A tryptophan on a β-strand is the most distinctive residue of this site on a HicB-like antitoxin from Enterobacterales. The binder is an antibody Fv, numbered sequentially along each chain. All structures and binding effects here are computed, not measured.

Target: MLYPAFIEIDTDGTASGWFPDVDGCIFAGKDIDEACADAASAIRAHFEALVENELKIPAPKPMQEHIIANAAEYTGGQWAVINVDGNQVN

Starting design: VH: QVHLVQSGSELKKPGASVKVSCKASGYTFTDSFMKWVRQAPGQGLEWMGWINPKIGLPAYAQGFTGRFVFSLDTSVDTAFLEISSLKTEDTGIYYCATAGGRELLLEGLDRFALDVWGRGTLVTVSS VL: QSVLTQPPSASGTPGQSVNISCSGSSSDTVIILVYWYQQLPGTAPKLLIYRNRKRPSGVPDRFSGSKSDTSASLAISGLRSEDEADYYCATLLGSKTELLFGGGTKLTVL

Here is the predicted structure of the unmutated complex.
């Protein structure tokens, strides 16, 4: 399943971000490439914790739906799409 | 206006339990994580963890994964911290905090921007 | 066993500027997200800076944050007697589920 992620990059090149559909799942890296790799690892770990606690995996919404709902939240950064394979989260 | 109202001071003996409450008002309780921070007497701030009130999922910092339990009662917009088997080193002020101020609808990274704090609950553990 | 190091104290005179440093104690810790808190005596902490340099509403622009990948700094210009407080930096640990506070800096305004 494809989850939109919003990424902000600081003036020193470090990057950080979150998944609008997955509360409490954040990621970071020393550059955008590392931040994207951390994003894939972070969401996988988060979904494993949800499954271990018998909680539902949230479904992704289209990126446009998030932008319309909270336009001010999503300025000054970049969007990425992170693929989470269902076999990886059981 | 966002407020966090904490329960009053507690004086306990070692081995007892305590349950600190944190009642939220002025925002939709399930929209922001509740965070807990400890401050031992004369010491700095120490992160304890958070609880996601939308789904009831807690996360605990290292060192707080045993005797410390976060819980909620969403019918009265209240978060709880329970400490069991109290030790004298548990003495301190326990704060609840949230990102529920003027930026109530912010998500993601702003969850660690603790702009609304309770006044703290002093827990004293002594024989 | 990560530690954020702050000087235990700092001082200045009214109208002066001061910087309070915050650095990772060990090795290759990359500082990516930094938060600063002010704690006046006998009160709960107050957020001054979030996400490196952003100020909440009501925090004057004489408080500013900066960072590199190894350290962070809080700058306070135009010092006032009411700025006398403890100041804490905080950063995210590698797990991204925990915030690590520095040991705090006691600022005295002479």
């Amino acid at each position: 399943m494809l989850y939109p992620a919003f990424i902000e990059i600081d003036t020193d090149g470090t990057a950080s971000g979150w998944f609008p559909d997955v509360d409490g799942c954040i990621f970071a890296g020393k550059d955008i490439d590392e931040a994207c790799a951390d994003a894939a690892s972070a969401i996988r770990a988060h979904f494993e914790a949800l499954v271990e606690n018998e909680l539902k995996i949230p479904a992704p919404k289209p990126m446009q739906e998030h932008i319309i709902a909270n336009a001010a939240e999503y300025t000054g950064g970049q969007w990425a799409v992170i693929n989470v394979d269902g076999n990886q989260v059981n | 206006q966002v407020h966090l109202v904490q329960s009053g001071s507690e004086l306990k003996k070692p081995g007892a339990s305590v349950k600190v409450s944190c009642k939220a008002s002025g925002y939709t309780f399930t929209d922001s994580f509740m965070k807990w921070v400890r401050q031992a007497p004369g010491q700095g701030l120490e992160w304890m963890g958070w609880i996601n009130p939308k789904i009831g999922l807690p996360a605990y910092a290292q060192g707080f994964t045993g005797r410390f339990v976060f819980s909620l009662d969403t019918s009265v917009d209240t978060a709880f911290l329970e400490i069991s088997s109290l030790k004298t080193e548990d003495t301190g002020i326990y704060y609840c905090a949230t990102a529920g101020g003027r930026e109530l609808l912010l998500e993601g990274l702003d969850r660690f921007a603790l702009d609304v704090w309770g006044r703290g609950t002093l827990v004293t553990v002594s024989s | 066993q990560s530690v954020l190091t702050q000087p235990p104290s700092a001082s200045g005179t009214p109208g002066q500027s001061v910087n309070i440093s915050c650095s990772g104690s060990s090795s290759d810790t990359v500082i990516i997200l930094v938060y600063w808190y002010q704690q006046l005596p006998g009160t709960a902490p107050k957020l001054l800076i979030y996400r490196n340099r952003k100020r909440p509403s009501g925090v004057p622009d004489r408080f500013s944050g900066s960072k590199s990948d190894t350290s962070a700094s809080l700058a306070i210009s135009g010092l006032r007697s009411e700025d006398e407080a403890d100041y804490y930096c905080a950063t995210l640990l590698g797990s991204k589920t925990e915030l690590l506070f520095g040991g705090g800096t006691k600022l005295t305004v002479l």

Do heavy-chain I55F and light-chain K54T make a better binder than the starting design? No, the prediction is far poorer. I55 packs against target L55, while K54 only grazes target E8. The variant has no reliable pose, so contacts cannot show which replacement is responsible.

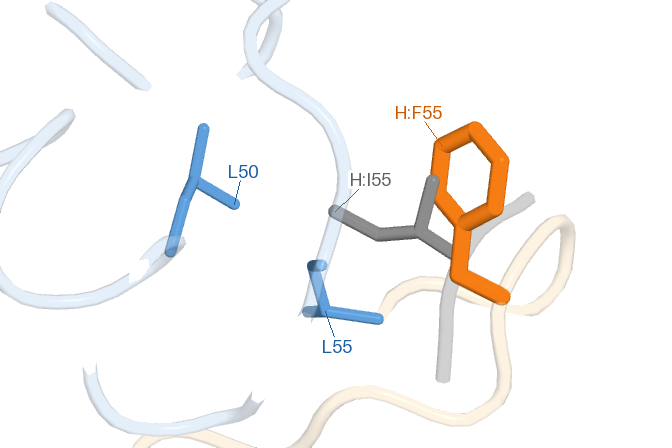
Heavy-chain I55F, overlaid on the earlier pose near target L50 and L55, with the old side chain gray, the new orange and target residues blue. Dashes in these pictures mark polar contacts in a single prediction; the text counts only contacts that most of the models share.

After light-chain I32F and R51L, is binding more or less avid? Much less, the prediction says. I32 lies against target T14, A28 and G29, and R51 pairs with target E8. No dependable pose emerges, but leucine cannot form that salt bridge, and phenylalanine may fit the small residues poorly.

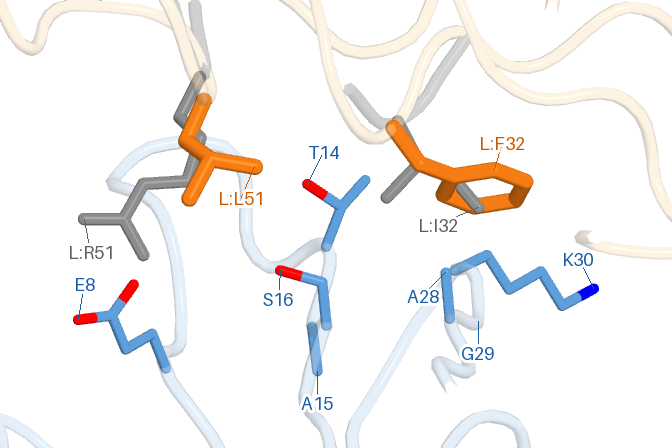
Light-chain I32F and R51L near target E8, T14, A28 and G29.

Are light-chain I32L and L33W an upgrade or a downgrade? A predicted downgrade. W33 adds a hydrogen bond to target S16 and extends its packing to W18 and I26. However, L32 keeps only target A28, losing T14 and G29, which may outweigh the gain.

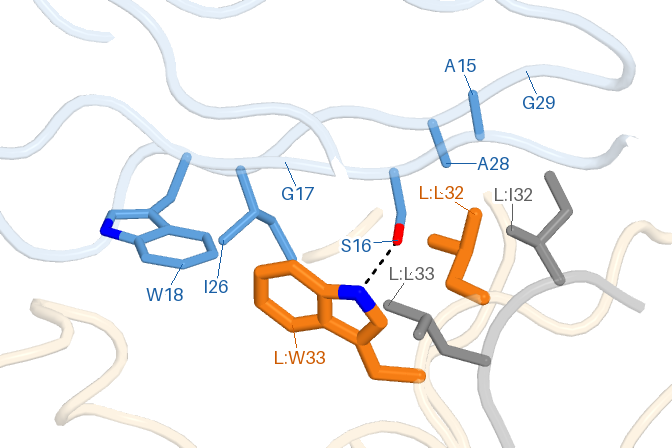
Light-chain I32L and L33W near target S16, W18, I26 and A28.

Do heavy-chain P53A and light-chain L99W make a weaker or stronger partner? Stronger, by prediction, and this becomes the running best. Neither position holds a steady target contact before or after, so the effect seems indirect. The pose shifts: heavy-chain L57 gains target A49 and L50, and heavy-chain E107 hydrogen-bonds to target N70, although light-chain K96 loses its salt bridge to target D38.

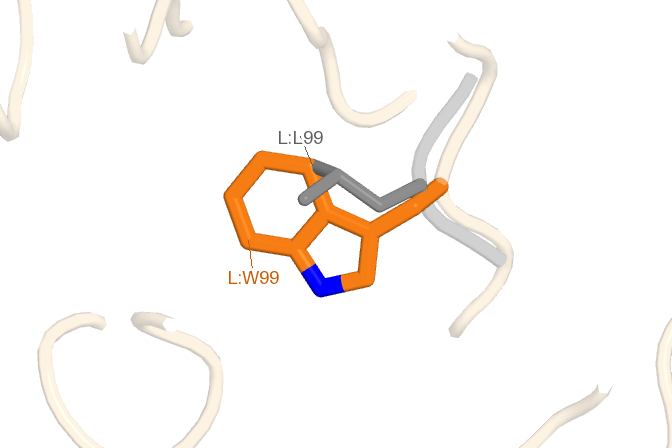
Light-chain L99W, with no target residue close enough to draw.

Do heavy-chain L57A, E107D and R111K with light-chain N52D reduce affinity? Yes, predicted affinity falls sharply. In CDR-H2, alanine gives up leucine's packing on target A49, L50, N53 and L55. Heavy-chain D107 lands near target E8, and light-chain D52 faces its former hydrogen-bond partner, target D10, both probably repulsive. Heavy-chain K111 preserves the salt bridge to target D23.

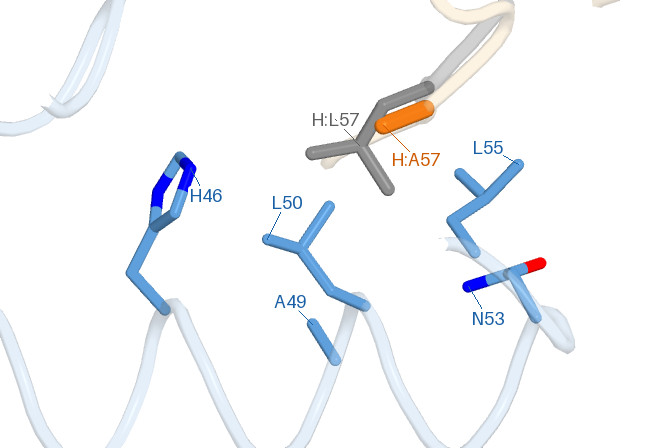
Heavy-chain L57A near target H46, A49, L50, N53 and L55.

Is the interaction reinforced by heavy-chain L57F and F112V with light-chain I32Y and N52Y? No, it is expected to be badly undermined. Heavy-chain V112 still meets target G24 and I26, and light-chain Y32 adds target K30. But the pose moves, heavy-chain F57 merely brushes target N53, and light-chain Y52 loses the hydrogen bond to target D10.

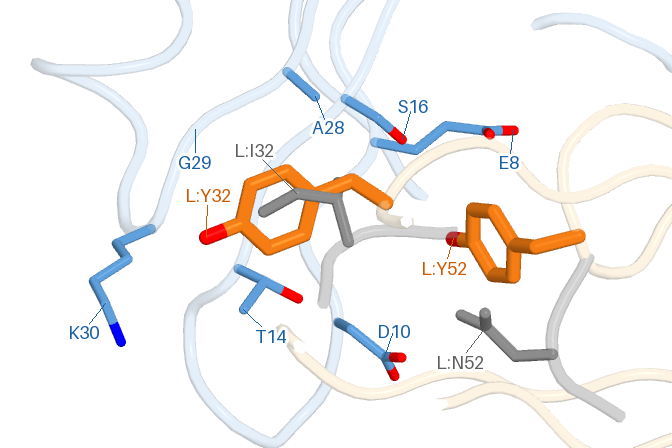
Light-chain I32Y and N52Y near target D10, T14, A28 and K30.

Do heavy-chain G108S and light-chain R53E, L92I and G94Y beat the running best? No, the predicted binding is poorer. Heavy-chain S108 gains hydrogen bonds to target E73. Light-chain I92 keeps target I26, and Y94 covers target I26, F27 and A28. Reversing the charge at light-chain 53, however, removes the salt bridge to target D10, a plausible cost.

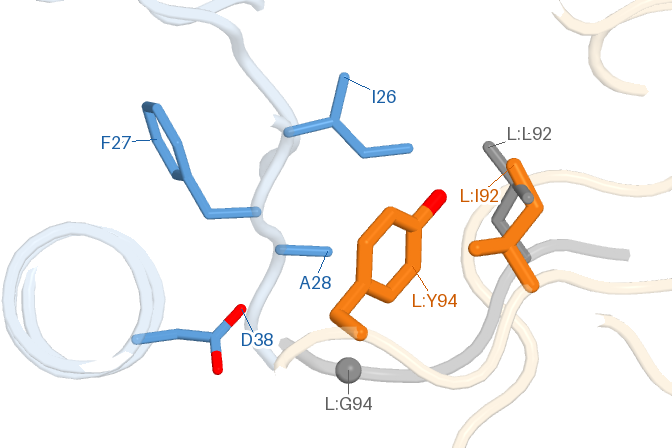
Light-chain G94Y and L92I near target I26, F27, A28 and D38.

After light-chain L92N and G94Y, is binding more or less avid? Far less, as modelled. Y94 makes the same contacts as in the previous trial, but polar N92 leaves target I26, and heavy-chain L57 loses target A49 and L50. This suggests that light-chain 92 should stay hydrophobic.

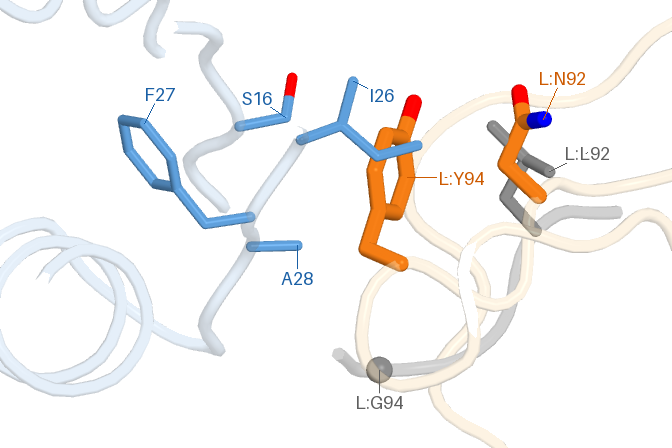
Light-chain G94Y and L92N near target I26, F27 and A28, with the old binder overlaid on the new pose.

Are heavy-chain I55T, E107S and G108P with light-chain K96S an upgrade or a downgrade? A predicted upgrade, and all four are carried forward. In CDR-H3, P108 packs on target W18 and E73, which glycine hardly reached, and its ring may also stiffen the loop. Heavy-chain T55 loosens its hold on target L55, S107 lacks the hydrogen bond to target N70, and light-chain 96 remains without steady contact. Proline is a plausible contributor, though it is not tested alone.

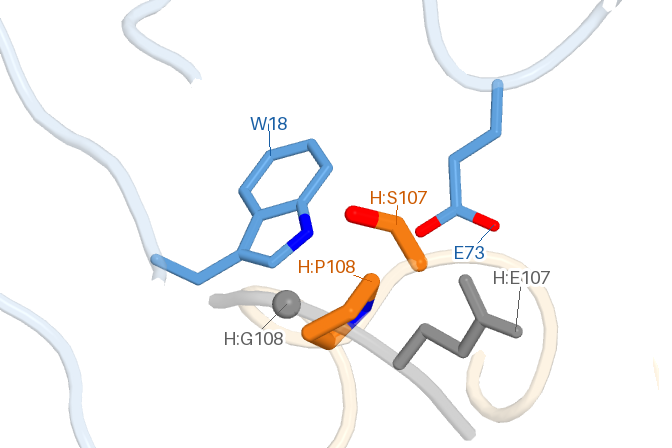
Heavy-chain E107S and G108P near target W18 and E73, with the old binder overlaid on the new pose.

Do heavy-chain F33K and light-chain S95T make a weaker or stronger partner? Much weaker, by prediction. K33 trades packing on target D23 and G24 for a salt bridge to D23, while heavy-chain N52 loses its hydrogen bond there. T95 loses serine's hydrogen bonds to target D38. The new charge pair apparently cannot cover these losses.

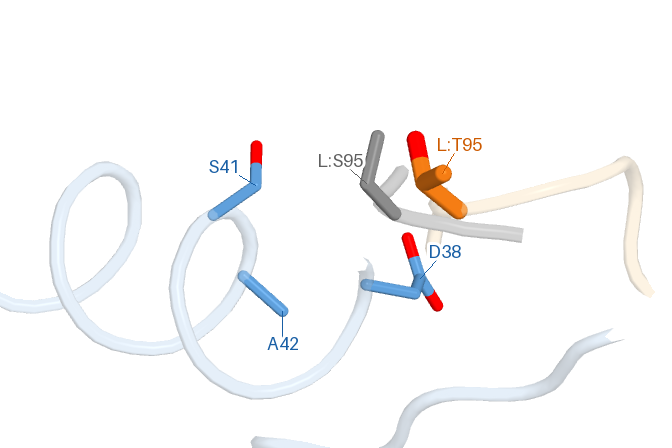
Light-chain S95T near target D38, S41 and A42.

Do heavy-chain F33Y, L57I, P108A and L109P reduce affinity? Yes, the computed drop is large. Y33 scarcely reaches target D23 and G24, A108 loses target E73, and P109 loses target S16 and G17. Where L57 spans target H46, A49, L50, N53 and L55, I57 keeps only N53, suggesting that shape matters as well as hydrophobicity.

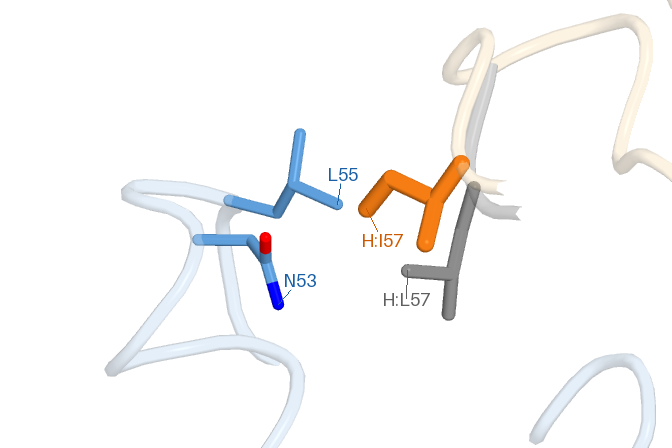
Heavy-chain L57I near target N53 and L55, with the old binder overlaid on the new pose.

Is the interaction reinforced by heavy-chain L57V and light-chain L33P? No, it is predicted to suffer greatly, and no trustworthy pose remains. Valine may be too short for leucine's patch on the target helix. Proline may distort CDR-L1, where L33 rests on target S16.

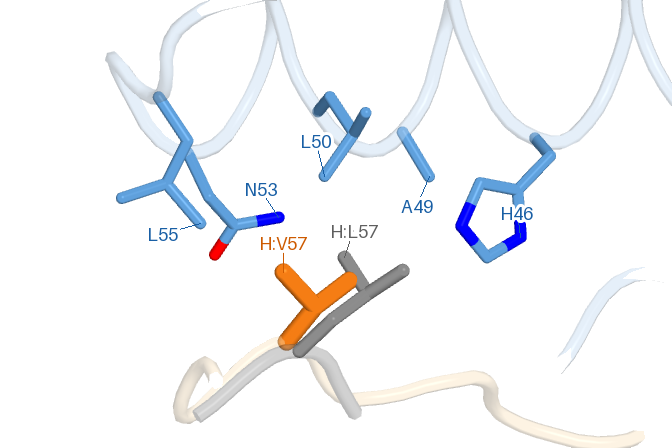
Heavy-chain L57V near target H46, A49, L50, N53 and L55.

Do heavy-chain L57F and light-chain V30P, R53D and S95R give a better binder? No, a far poorer one is predicted. F57 retains target A49, L50 and L55 but loses H46 and N53. Light-chain P30 leaves target K30, D53 forfeits the salt bridge to target D10, and R95 swaps hydrogen bonds with target D38 for packing on S41. Any of these could contribute.

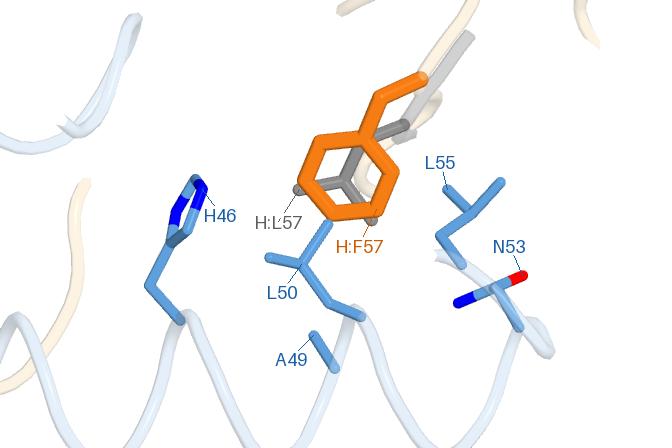
Heavy-chain L57F near target H46, A49, L50, N53 and L55.

After heavy-chain L57P and L109I with light-chain R51L and S95D, is binding more or less avid? Far less, it is predicted, and in a different pose. Heavy-chain P57 loses steady contact, and I109 abandons target S16, G17 and W18, keeping I26 and adding F27. Light-chain L51 exchanges the salt bridge to target E8 for packing on I26. Light-chain D95 leaves target D38, perhaps through repulsion.

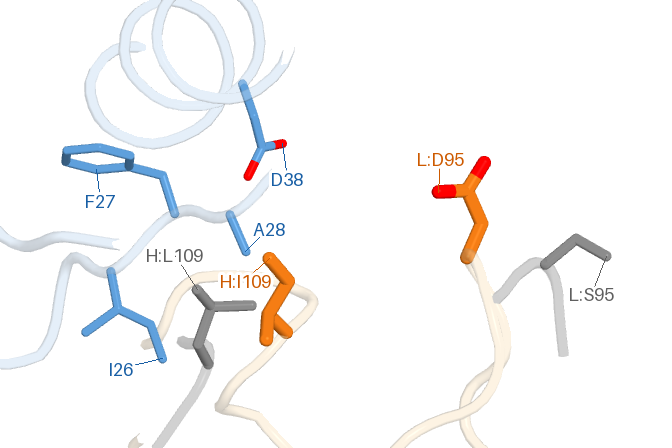
Heavy-chain L109I and light-chain S95D near target I26, F27, A28 and D38, with the old binder overlaid on the new pose.

Are light-chain L92F and T97N an upgrade or a downgrade? A predicted upgrade, and both are kept. L92 by now only skims target I26, whereas F92 packs along I26, F27 and A28. Position 97 just moves its faint contact from target G24 to I26. The larger ring covering a hydrophobic strand is the likelier explanation, though the two replacements are not separated.

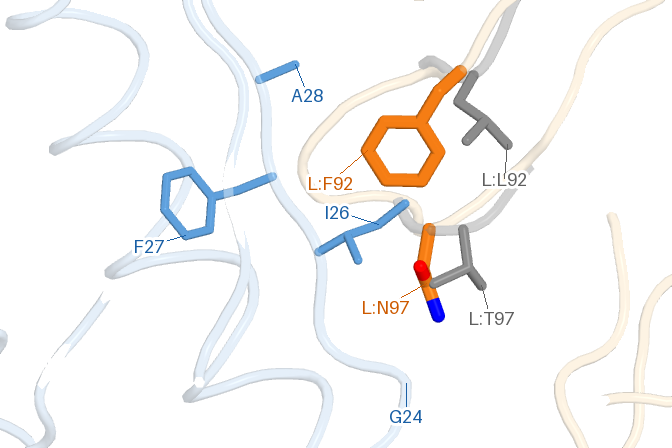
Light-chain L92F and T97N near target G24, I26, F27 and A28.

The overall best carries heavy-chain P53A, I55T, E107S and G108P with light-chain L92F, K96S, T97N and L99W. It is predicted to bind far better than the start, with a confidently modelled interface.

Final design: VH: QVHLVQSGSELKKPGASVKVSCKASGYTFTDSFMKWVRQAPGQGLEWMGWINAKTGLPAYAQGFTGRFVFSLDTSVDTAFLEISSLKTEDTGIYYCATAGGRELLLSPLDRFALDVWGRGTLVTVSS VL: QSVLTQPPSASGTPGQSVNISCSGSSSDTVIILVYWYQQLPGTAPKLLIYRNRKRPSGVPDRFSGSKSDTSASLAISGLRSEDEADYYCATFLGSSNEWLFGGGTKLTVL

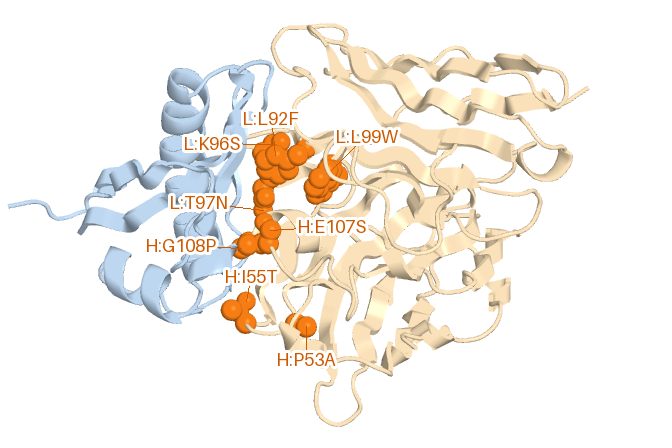
The final complex, with the target pale blue, the binder pale orange and side chains that differ from the start as orange spheres.

The predictions favor close hydrophobic cover of the target's strands: heavy-chain P108 and L109 on W18, heavy-chain L109 and F112 on I26, light-chain F92 along I26 to A28, and light-chain I32 over T14, A28 and G29. They favor leucine at heavy-chain 57 against the target helix, since every variant replacing it fares far worse, though always alongside other replacements.

The target's acidic residues appear to want positive charges and hydrogen-bond donors: light-chain R51 for E8, light-chain N52, R53 and K67 for D10, and heavy-chain N52 and R111 for D23, with heavy-chain F33 packed alongside. The predictions argue against acids facing these residues, a polar side chain at light-chain 92, and added bulk that comes at the expense of existing packing or salt bridges.